Side-chain replacements in an antibody Fv against a Bifidobacterium breve protein

The target is a glycosyltransferase 2-like domain-containing protein from Bifidobacterium breve.

Target sequence: MNVTQRQDWDTSILESISNNSTIDVSVIVPCYKVEQFVRDCIKSITEQRTSANFEILAIDDGSPDKTGIILDELAKTDSRIRVIHQDNRGLSGTRNTGIGLARGETLMFVDSDDI

Starting heavy (HC) and light (LC) chains, each numbered sequentially: VH: EVKLHQSGAELVNPGASVKISCKAPGYKFTISYFEWVKQRPGHGLEWIGEIQTFRGETNYNEKFKDKATFTADTSSNTAYMQLSSLTSDDSAVYYCAKAQVQYWGQGTTVTVSS VL: DIELTQSPSSMYASLGERVTITCKASQDVGDDLNWFQQKPGKSPKTLIYHADELADGVPSRFSGSGSGQDYSLIISSLEFEDMGIYYCLQAEDYPYTFGGGTKLELK

The two are predicted to dock like this:
């Protein structure tokens, strides 16, 4: 796995994750102006029947609508959902953020407006 | 709506340095891109550069790379620009901007005494 | 560096008139083109981002269009408050660059 340089976050949280977590798949979900779809998109991923340990890396690309708020709400109910907010950089920039922050051995990209 | 707040006006001597701050609101765990822009009367707008708060990555306009130094504090979502070795050419209004110059601060006037 | 050429550099227009300001890029800037309005003594105010997206709180008489190298800012019916200097900016490639400005005055 090519490990991208990580930003130091809250040290206690990062130490807990790195000590005991093995994540098979990072599901990268770029989100921009998708308040109407994002809840259903994330739900379809959380409802997957799989033995794989996965994280959902949902990246709010500076959405002006309720997309970011909805993502934060969803993350409160499912610890597999990891929300990152960023200034708008477009789809390519958002995917690059996802690649740089992903913890999984395998990456998967999901379009947030597909259900 | 994003509202950017810059530090106040500066009156400084030639050869001195000044540090301008720019604070933005944001979501928890925000990766921010701050830009800096110079405006002098009769000279239009000049982009000085950009800093990304997540890794501190900077991109300077070549014209300003020996003049400006960017830093940021991710925990407070605050960017800083230090201007060094000030001359009269550095007297200007300096704006911070955010997200590829989609949002603007109120500006900080720097006056270098002659 | 990507050069942005605004036209006209200045103009007079009457209330209610349709106004078009253009910005031509020396190379393709996609939708990474923003428009700003600046009034005397004030900071710039974003009107349009992503070439055609209206910023929050901006009246619907403003619109943006264009792609590639040719972009326009359109004021469908000029109001008294629309006086000022208008700038375009490309954020496609470093260094980001501004157009030279268009001064809009009421006739």
């Amino acid at each position: 796995m090519n490990v991208t340089q990580r930003q130091d976050w809250d040290t206690s949280i990062l130490e807990s994750i790195s000590n005991n977590s093995t994540i098979d798949v990072s599901v990268i979900v770029p989100c921009y102006k998708v308040e109407q779809f994002v809840r259903d998109c994330i739900k379809s991923i959380t409802e997957q029947r799989t033995s794989a340990n996965f994280e959902i890396l949902a990246i709010d690309d500076g959405s002006p609508d309720k997309t970011g708020i909805i993502l934060d709400e969803l993350a409160k109910t499912d610890s597999r959902i990891r929300v990152i907010h960023q200034d708008n950089r477009g789809l390519s920039g958002t995917r690059n953020t996802g690649i740089g922050l992903a913890r999984g051995e395998t990456l998967m990209f999901v379009d947030s407006d597909d259900i | 709506e994003v509202k950017l707040h810059q530090s106040g006006a500066e009156l400084v001597n030639p050869g001195a340095s000044v540090k301008i701050s720019c604070k933005a609101p944001g979501y928890k765990f925000t990766i921010s891109y701050f830009e800096w822009v110079k405006q002098r009367p009769g000279h239009g707008l000049e982009w000085i550069g950009e800093i990304q708060t997540f890794r501190g990555e900077t991109n300077y306009n070549e014209k300003f790379k020996d003049k400006a130094t960017f830093t940021a504090d991710t925990s407070s979502n605050t960017a800083y620009m230090q201007l060094s070795s000030l001359t009269s050419d550095d007297s200007a209004v300096y704006y911070c901007a955010k997200a590829q110059v989609q949002y603007w601060g109120q500006g900080t006037t720097v006056t270098v005494s002659s | 560096d990507i050069e942005l050429t605004q036209s006209p550099s200045s103009m007079y227009a009457s209330l209610g008139e349709r106004v078009t300001i253009t910005c031509k890029a020396s190379q393709d800037v996609g939708d990474d083109l923003n428009w700003f309005q600046q009034k005397p003594g004030k900071s710039p105010k974003t009107l349009i981002y992503h070439a055609d997206e209206l910023a929050d709180g901006v009246p619907s008489r403003f619109s943006g269009s264009g792609s590639g190298q040719d972009y326009s800012l359109i004021i469908s019916s000029l109001e008294f408050e629309d006086m000022g200097i208008y700038y375009c900016l490309q954020a496609e490639d470093y260094p980001y660059t501004f157009g030279g400005g268009t001064k809009l005055e009421l006739k």

All structures and binding outcomes here are computational predictions, not measurements.

How does the starting design respond to HC Q100->R and HC V101->F, both in CDR-H3?

Result: Computed binding goes down. HC Q100 originally rests against target R89, while HC V101 has no stable contact. The candidate cannot be placed reliably, so the cause is unclear.

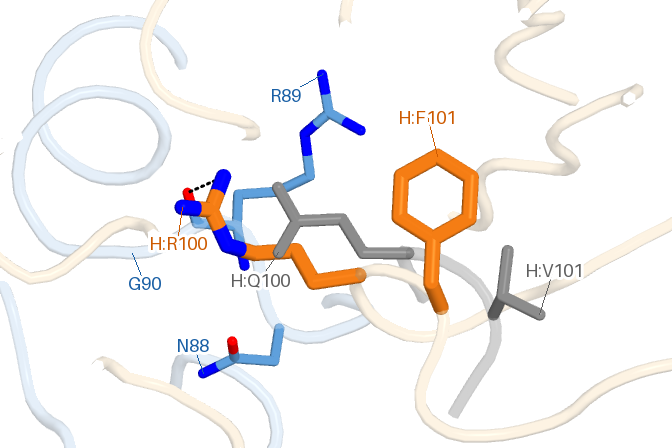
HC Q100->R and HC V101->F with target N88, R89 and G90; old side chains are gray, new ones orange and target residues blue. Here and below, any dashes link polar atoms that lie close in one sampled model; only those that persist from model to model count as bonds in the text.

What follows from HC T30->Q in CDR-H1 with LC Y96->W in CDR-L3?

Result: Predicted binding is about the same, so the incumbent stays. The pose shifts, and the glutamine hydrogen-bonds to the backbone of target H85, which threonine only grazed. The tryptophan trades a hydrogen bond to target R89 for packing. Gains and losses may cancel.

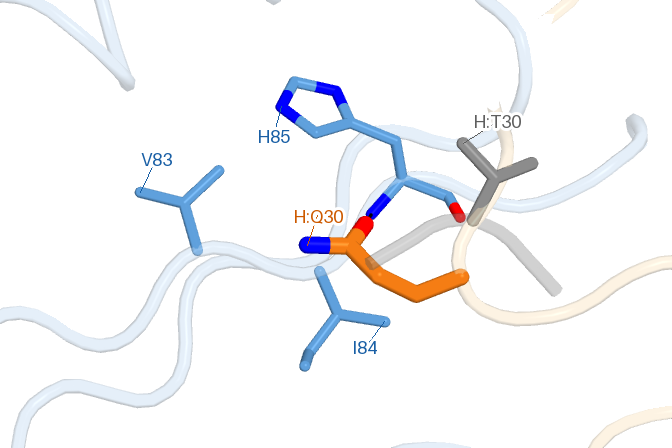
HC T30->Q with target V83, I84 and H85.

What about HC Y33->A in CDR-H1 with HC F54->Y in CDR-H2?

Result: This candidate is predicted to bind worse. Alanine keeps a backbone hydrogen bond to target D87 but loses the ring's packing against target D87 and R89, and HC E50 loses its salt bridge to the latter. HC Y54 still meets target L101, making the alanine the likelier cause.

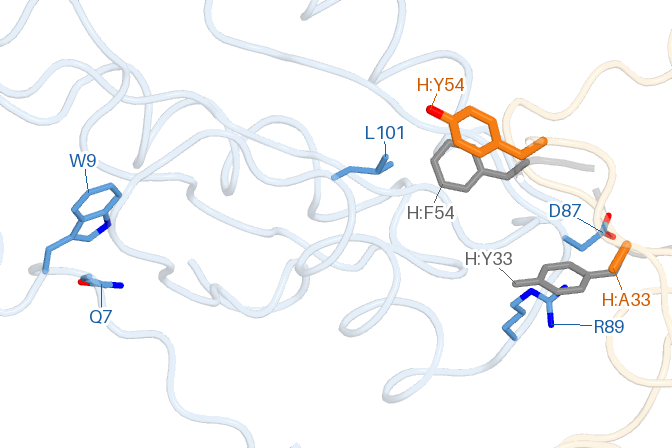
HC Y33->A and HC F54->Y with target D87, R89 and L101.

How does HC Y33->K fare alone?

Result: The predicted effect is strongly negative, and no dependable pose emerges. Lysine removes the flat ring and could bring a positive charge near target R89, plausibly a poor exchange.

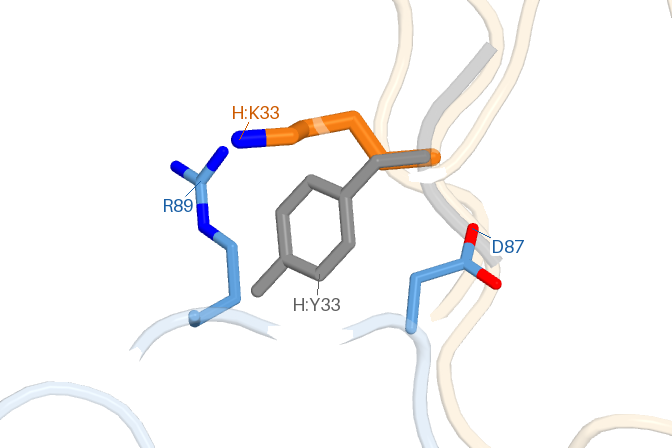
HC Y33->K laid onto the earlier pose, with target D87 and R89.

What happens with HC F54->L and, in CDR-H3, HC Q102->K?

Result: Computed binding barely moves, and the incumbent stays. Packing against target L101 and a glancing contact with target N88 both disappear, suggesting that neither contributes much.

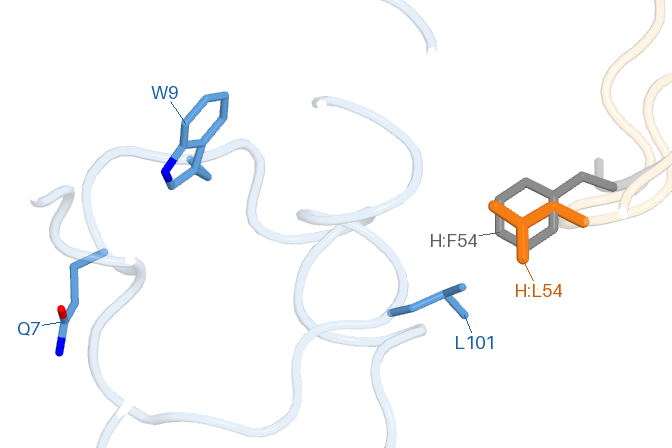
HC F54->L with target Q7, W9 and L101.

What does HC Y27->W in CDR-H1 do alongside HC F54->R?

Result: The pair is predicted to impair binding. In the incumbent, HC Y27 lies against target G68 and H85, and HC F54 against target L101. The new pose is too uncertain to implicate either replacement.

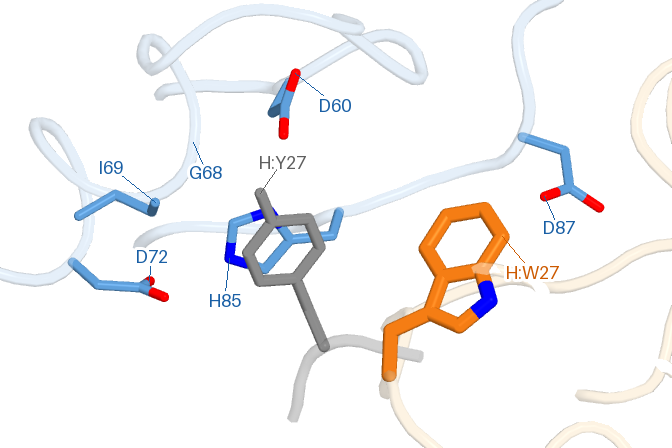
HC Y27->W laid onto the earlier pose, with target G68, H85 and D87.

How does HC I31->V in CDR-H1 compare?

Result: Computed binding falls, with no reliable pose. The isoleucine packs against strand residues I84 and Q86 of the target while its backbone bonds to target H85 and D87. Valine, one carbon smaller, may fit this site less closely.

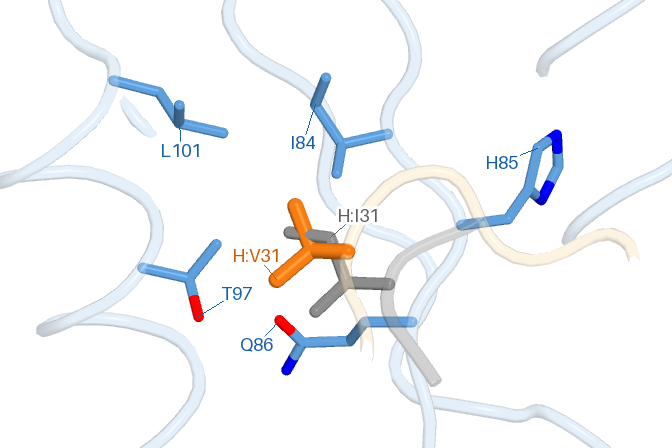
HC I31->V with target I84, H85 and Q86.

What comes of HC F29->V in CDR-H1 with HC R55->K in CDR-H2?

Result: The predicted effect is positive, and this candidate becomes the incumbent. Phenylalanine made a backbone hydrogen bond to target H85, whereas valine nestles against target H85 and Q86. HC K55 brushes target I13, where arginine had no lasting contact, and HC S32 gains a hydrogen bond to target D87. A compact side chain may suit the strand, though neither replacement is tested alone.

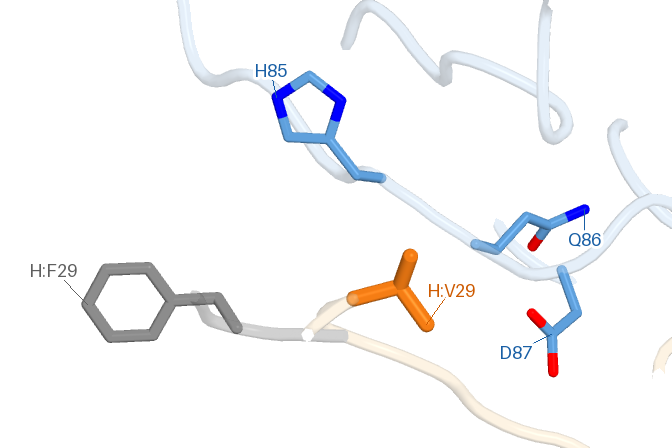
HC F29->V, the old binder laid onto the new pose, with target H85, Q86 and D87.

What is the effect of HC I31->Y?

Result: Binding is predicted to be worse. Tyrosine keeps the isoleucine's contacts and reaches target helix residues T97 and L101. However, HC S32 and HC K98 each lose a contact with target D87, and HC F54 leaves target L101, suggesting that the ring displaces its neighbours.

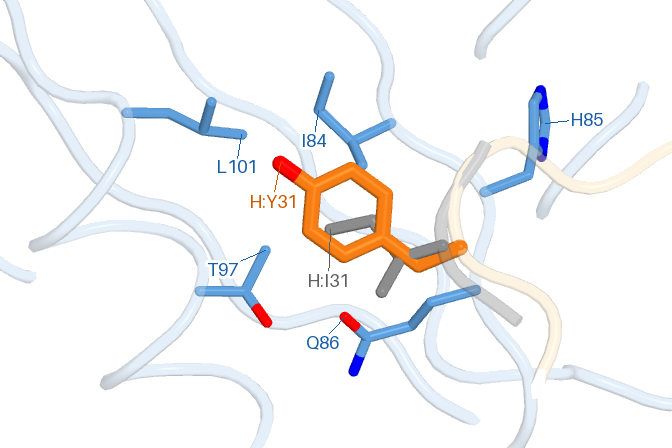
HC I31->Y with target I84, Q86, T97 and L101.

How do HC V29->L and HC Y33->M perform together?

Result: They are predicted to impair binding. Leucine adds packing against target D87, and methionine keeps the tyrosine's contacts. But the pose shifts, HC E50 and LC Y94 lose their bonds to target R89, and HC K98 stops packing against target D87. Those losses may outweigh the gain.

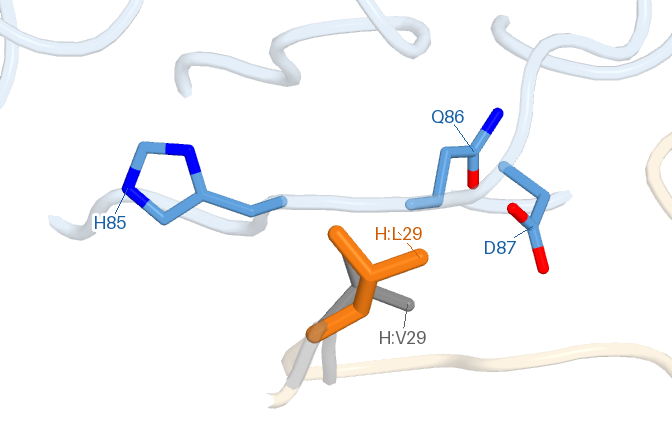
HC V29->L with target H85, Q86 and D87.

What does HC T30->D do?

Result: Computed binding goes up sharply, making this the incumbent. Like threonine in the previous incumbent, aspartate packs against target I84 and hydrogen-bonds to the backbone of target H85. HC S32 loses its bond to target D87. The contacts do not explain the gain.

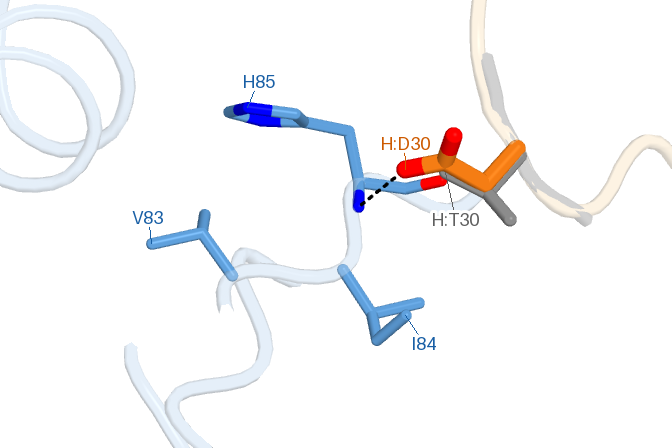
HC T30->D with target V83, I84 and H85.

What about HC Y33->N with LC Y94->W in CDR-L3?

Result: The candidate is predicted to bind worse. Asparagine keeps the backbone bond to target D87 but no longer packs against target R89. That arginine also loses hydrogen bonds from LC positions 94 and 96, with the tryptophan only skimming it. Its reduced support is a likely cause.

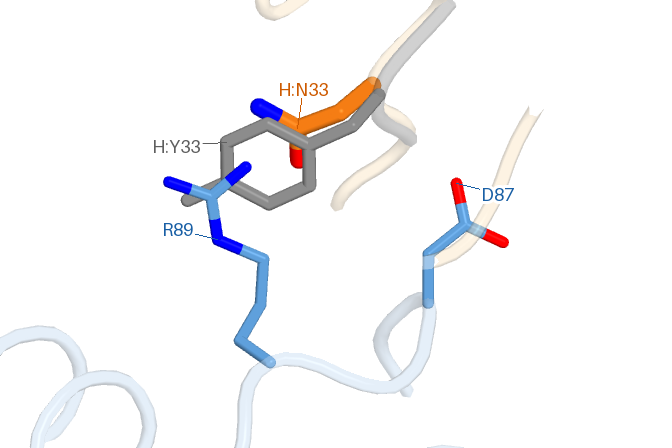
HC Y33->N with target D87 and R89.

How does HC Y33->W fare with the framework replacement LC Y49->D?

Result: The predicted effect is negative. Tryptophan adds packing against target Q86 and D87, but HC I31, HC K98 and HC A99 lose packing on those same residues, perhaps through crowding. The aspartate gives up faint contacts with target Y32 and K33, and may share responsibility.

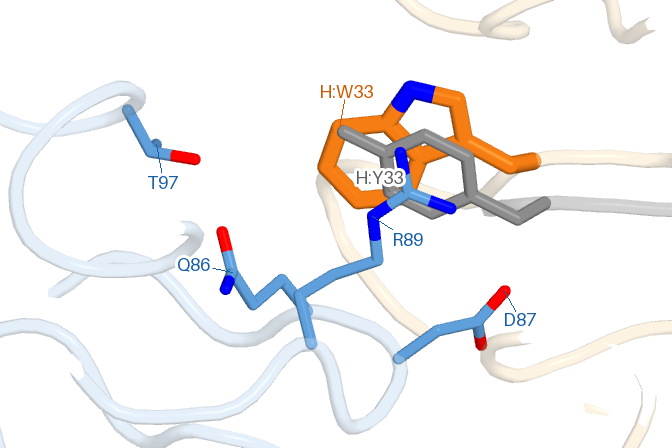
HC Y33->W with target Q86, D87 and R89.

What happens with LC Y94->D alone?

Result: Computed binding goes down. Tyrosine hydrogen-bonds to target R89, while aspartate, despite its complementary charge, makes no stable contact and is probably too short. HC K98 and HC A99 also stop packing against target D87.

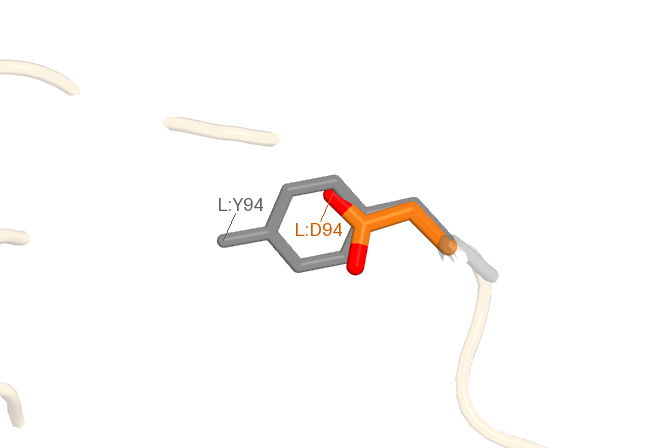
LC Y94->D, the old binder laid onto the new pose, with no target residue close enough to draw.

What follows from HC Y27->H with HC Q100->R?

Result: The pair is predicted to improve binding and becomes the incumbent. Histidine gives up the tyrosine's hydrogen bond to target D87, and LC Y96 loses its bond to target R89. The arginine keeps glutamine's packing against target R89, despite their like charges, and hydrogen-bonds to the backbone and side chain of target N88. These bonds may help, but the same replacement fared worse earlier alongside HC V101->F, so it cannot take sole credit.

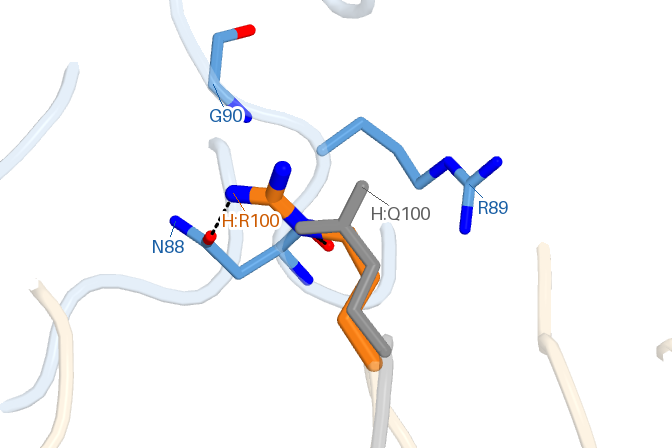
HC Q100->R with target N88, R89 and G90.

How does HC I31->W compare?

Result: Predicted binding declines. Tryptophan keeps the backbone bonds and reaches target T97 and L101, but leaves target I84, while HC F54 loses target L101. With valine and tyrosine also worse, this site appears to favor isoleucine's size and shape.

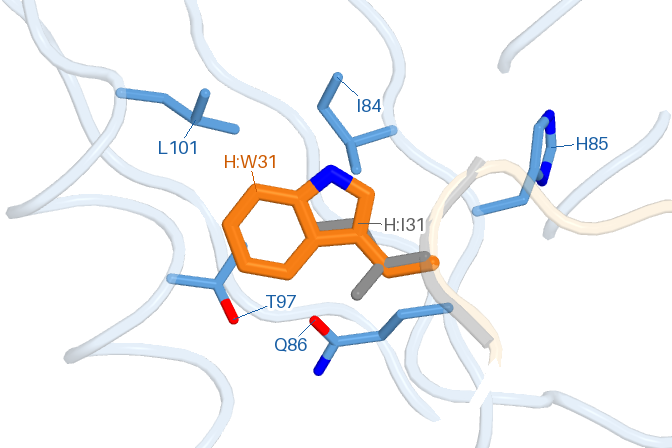
HC I31->W with target I84, Q86, T97 and L101.

What does HC K98->H in CDR-H3 do?

Result: Computed binding drops steeply. Histidine still packs against target D87, but a hydrogen bond takes the place of lysine's salt bridge. Being shorter and mostly uncharged at neutral pH, it is probably a poor partner for the carboxylate.

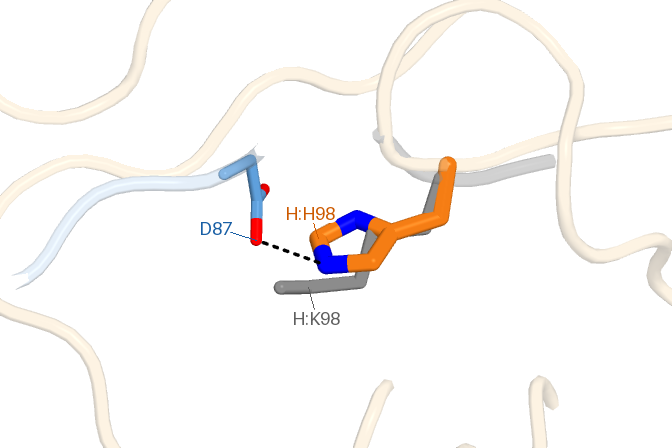
HC K98->H with target D87.

What is the effect of HC V29->I?

Result: Predicted binding is essentially unchanged, and the incumbent stays. Isoleucine keeps valine's packing against target H85 and Q86 and adds target D87, while LC H50 loses a hydrogen bond to target Y32. The extra carbon seems tolerated without benefit.

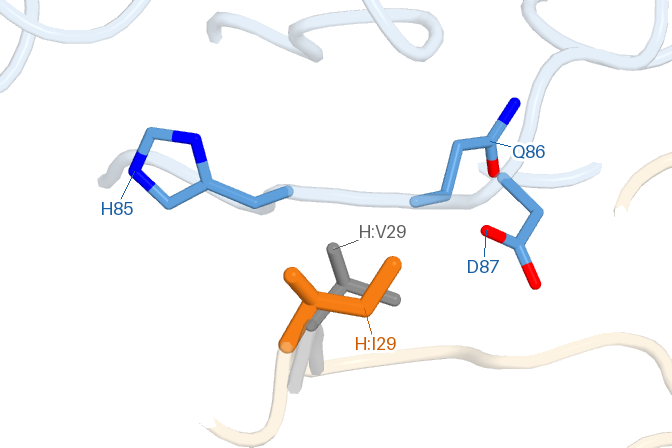
HC V29->I with target H85, Q86 and D87.

The best design overall carries HC Y27->H, HC F29->V, HC T30->D, HC R55->K and HC Q100->R. It has a confidently modelled interface and is predicted to bind far better than the start.

Final sequences: VH: EVKLHQSGAELVNPGASVKISCKAPGHKVDISYFEWVKQRPGHGLEWIGEIQTFKGETNYNEKFKDKATFTADTSSNTAYMQLSSLTSDDSAVYYCAKARVQYWGQGTTVTVSS VL: DIELTQSPSSMYASLGERVTITCKASQDVGDDLNWFQQKPGKSPKTLIYHADELADGVPSRFSGSGSGQDYSLIISSLEFEDMGIYYCLQAEDYPYTFGGGTKLELK

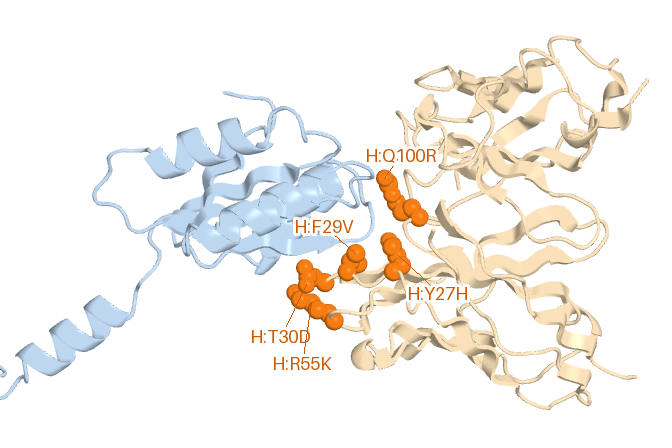
The final complex, with the target pale blue, the binder pale orange and side chains that differ from the start as orange spheres.

The predictions favor a binder that follows the target strand from I84 to Q86 and grips the adjoining loop from D87 to R89. Along the strand, they favor backbone hydrogen bonds, with valine or isoleucine at HC 29, aspartate at HC 30 and isoleucine at HC 31.

At the loop, they favor a positively charged lysine at HC 98 for target D87, and tyrosine at HC 33 against target D87 and R89. That arginine also receives a salt bridge from HC E50 and a hydrogen bond from the long, polar LC Y94. Arginine at HC 100 can engage target N88, though its benefit may depend on context. LC H50 and LC E53 contact target Y32, and the glutamate also pairs with target K33, but neither position is varied.

The predictions argue against resizing HC I31, replacing HC Y33 (tested alone only with lysine), shortening LC Y94 or removing the charge at HC 98. Extra contacts from a bulky side chain bring no predicted gain when they come at the expense of its neighbours' contacts.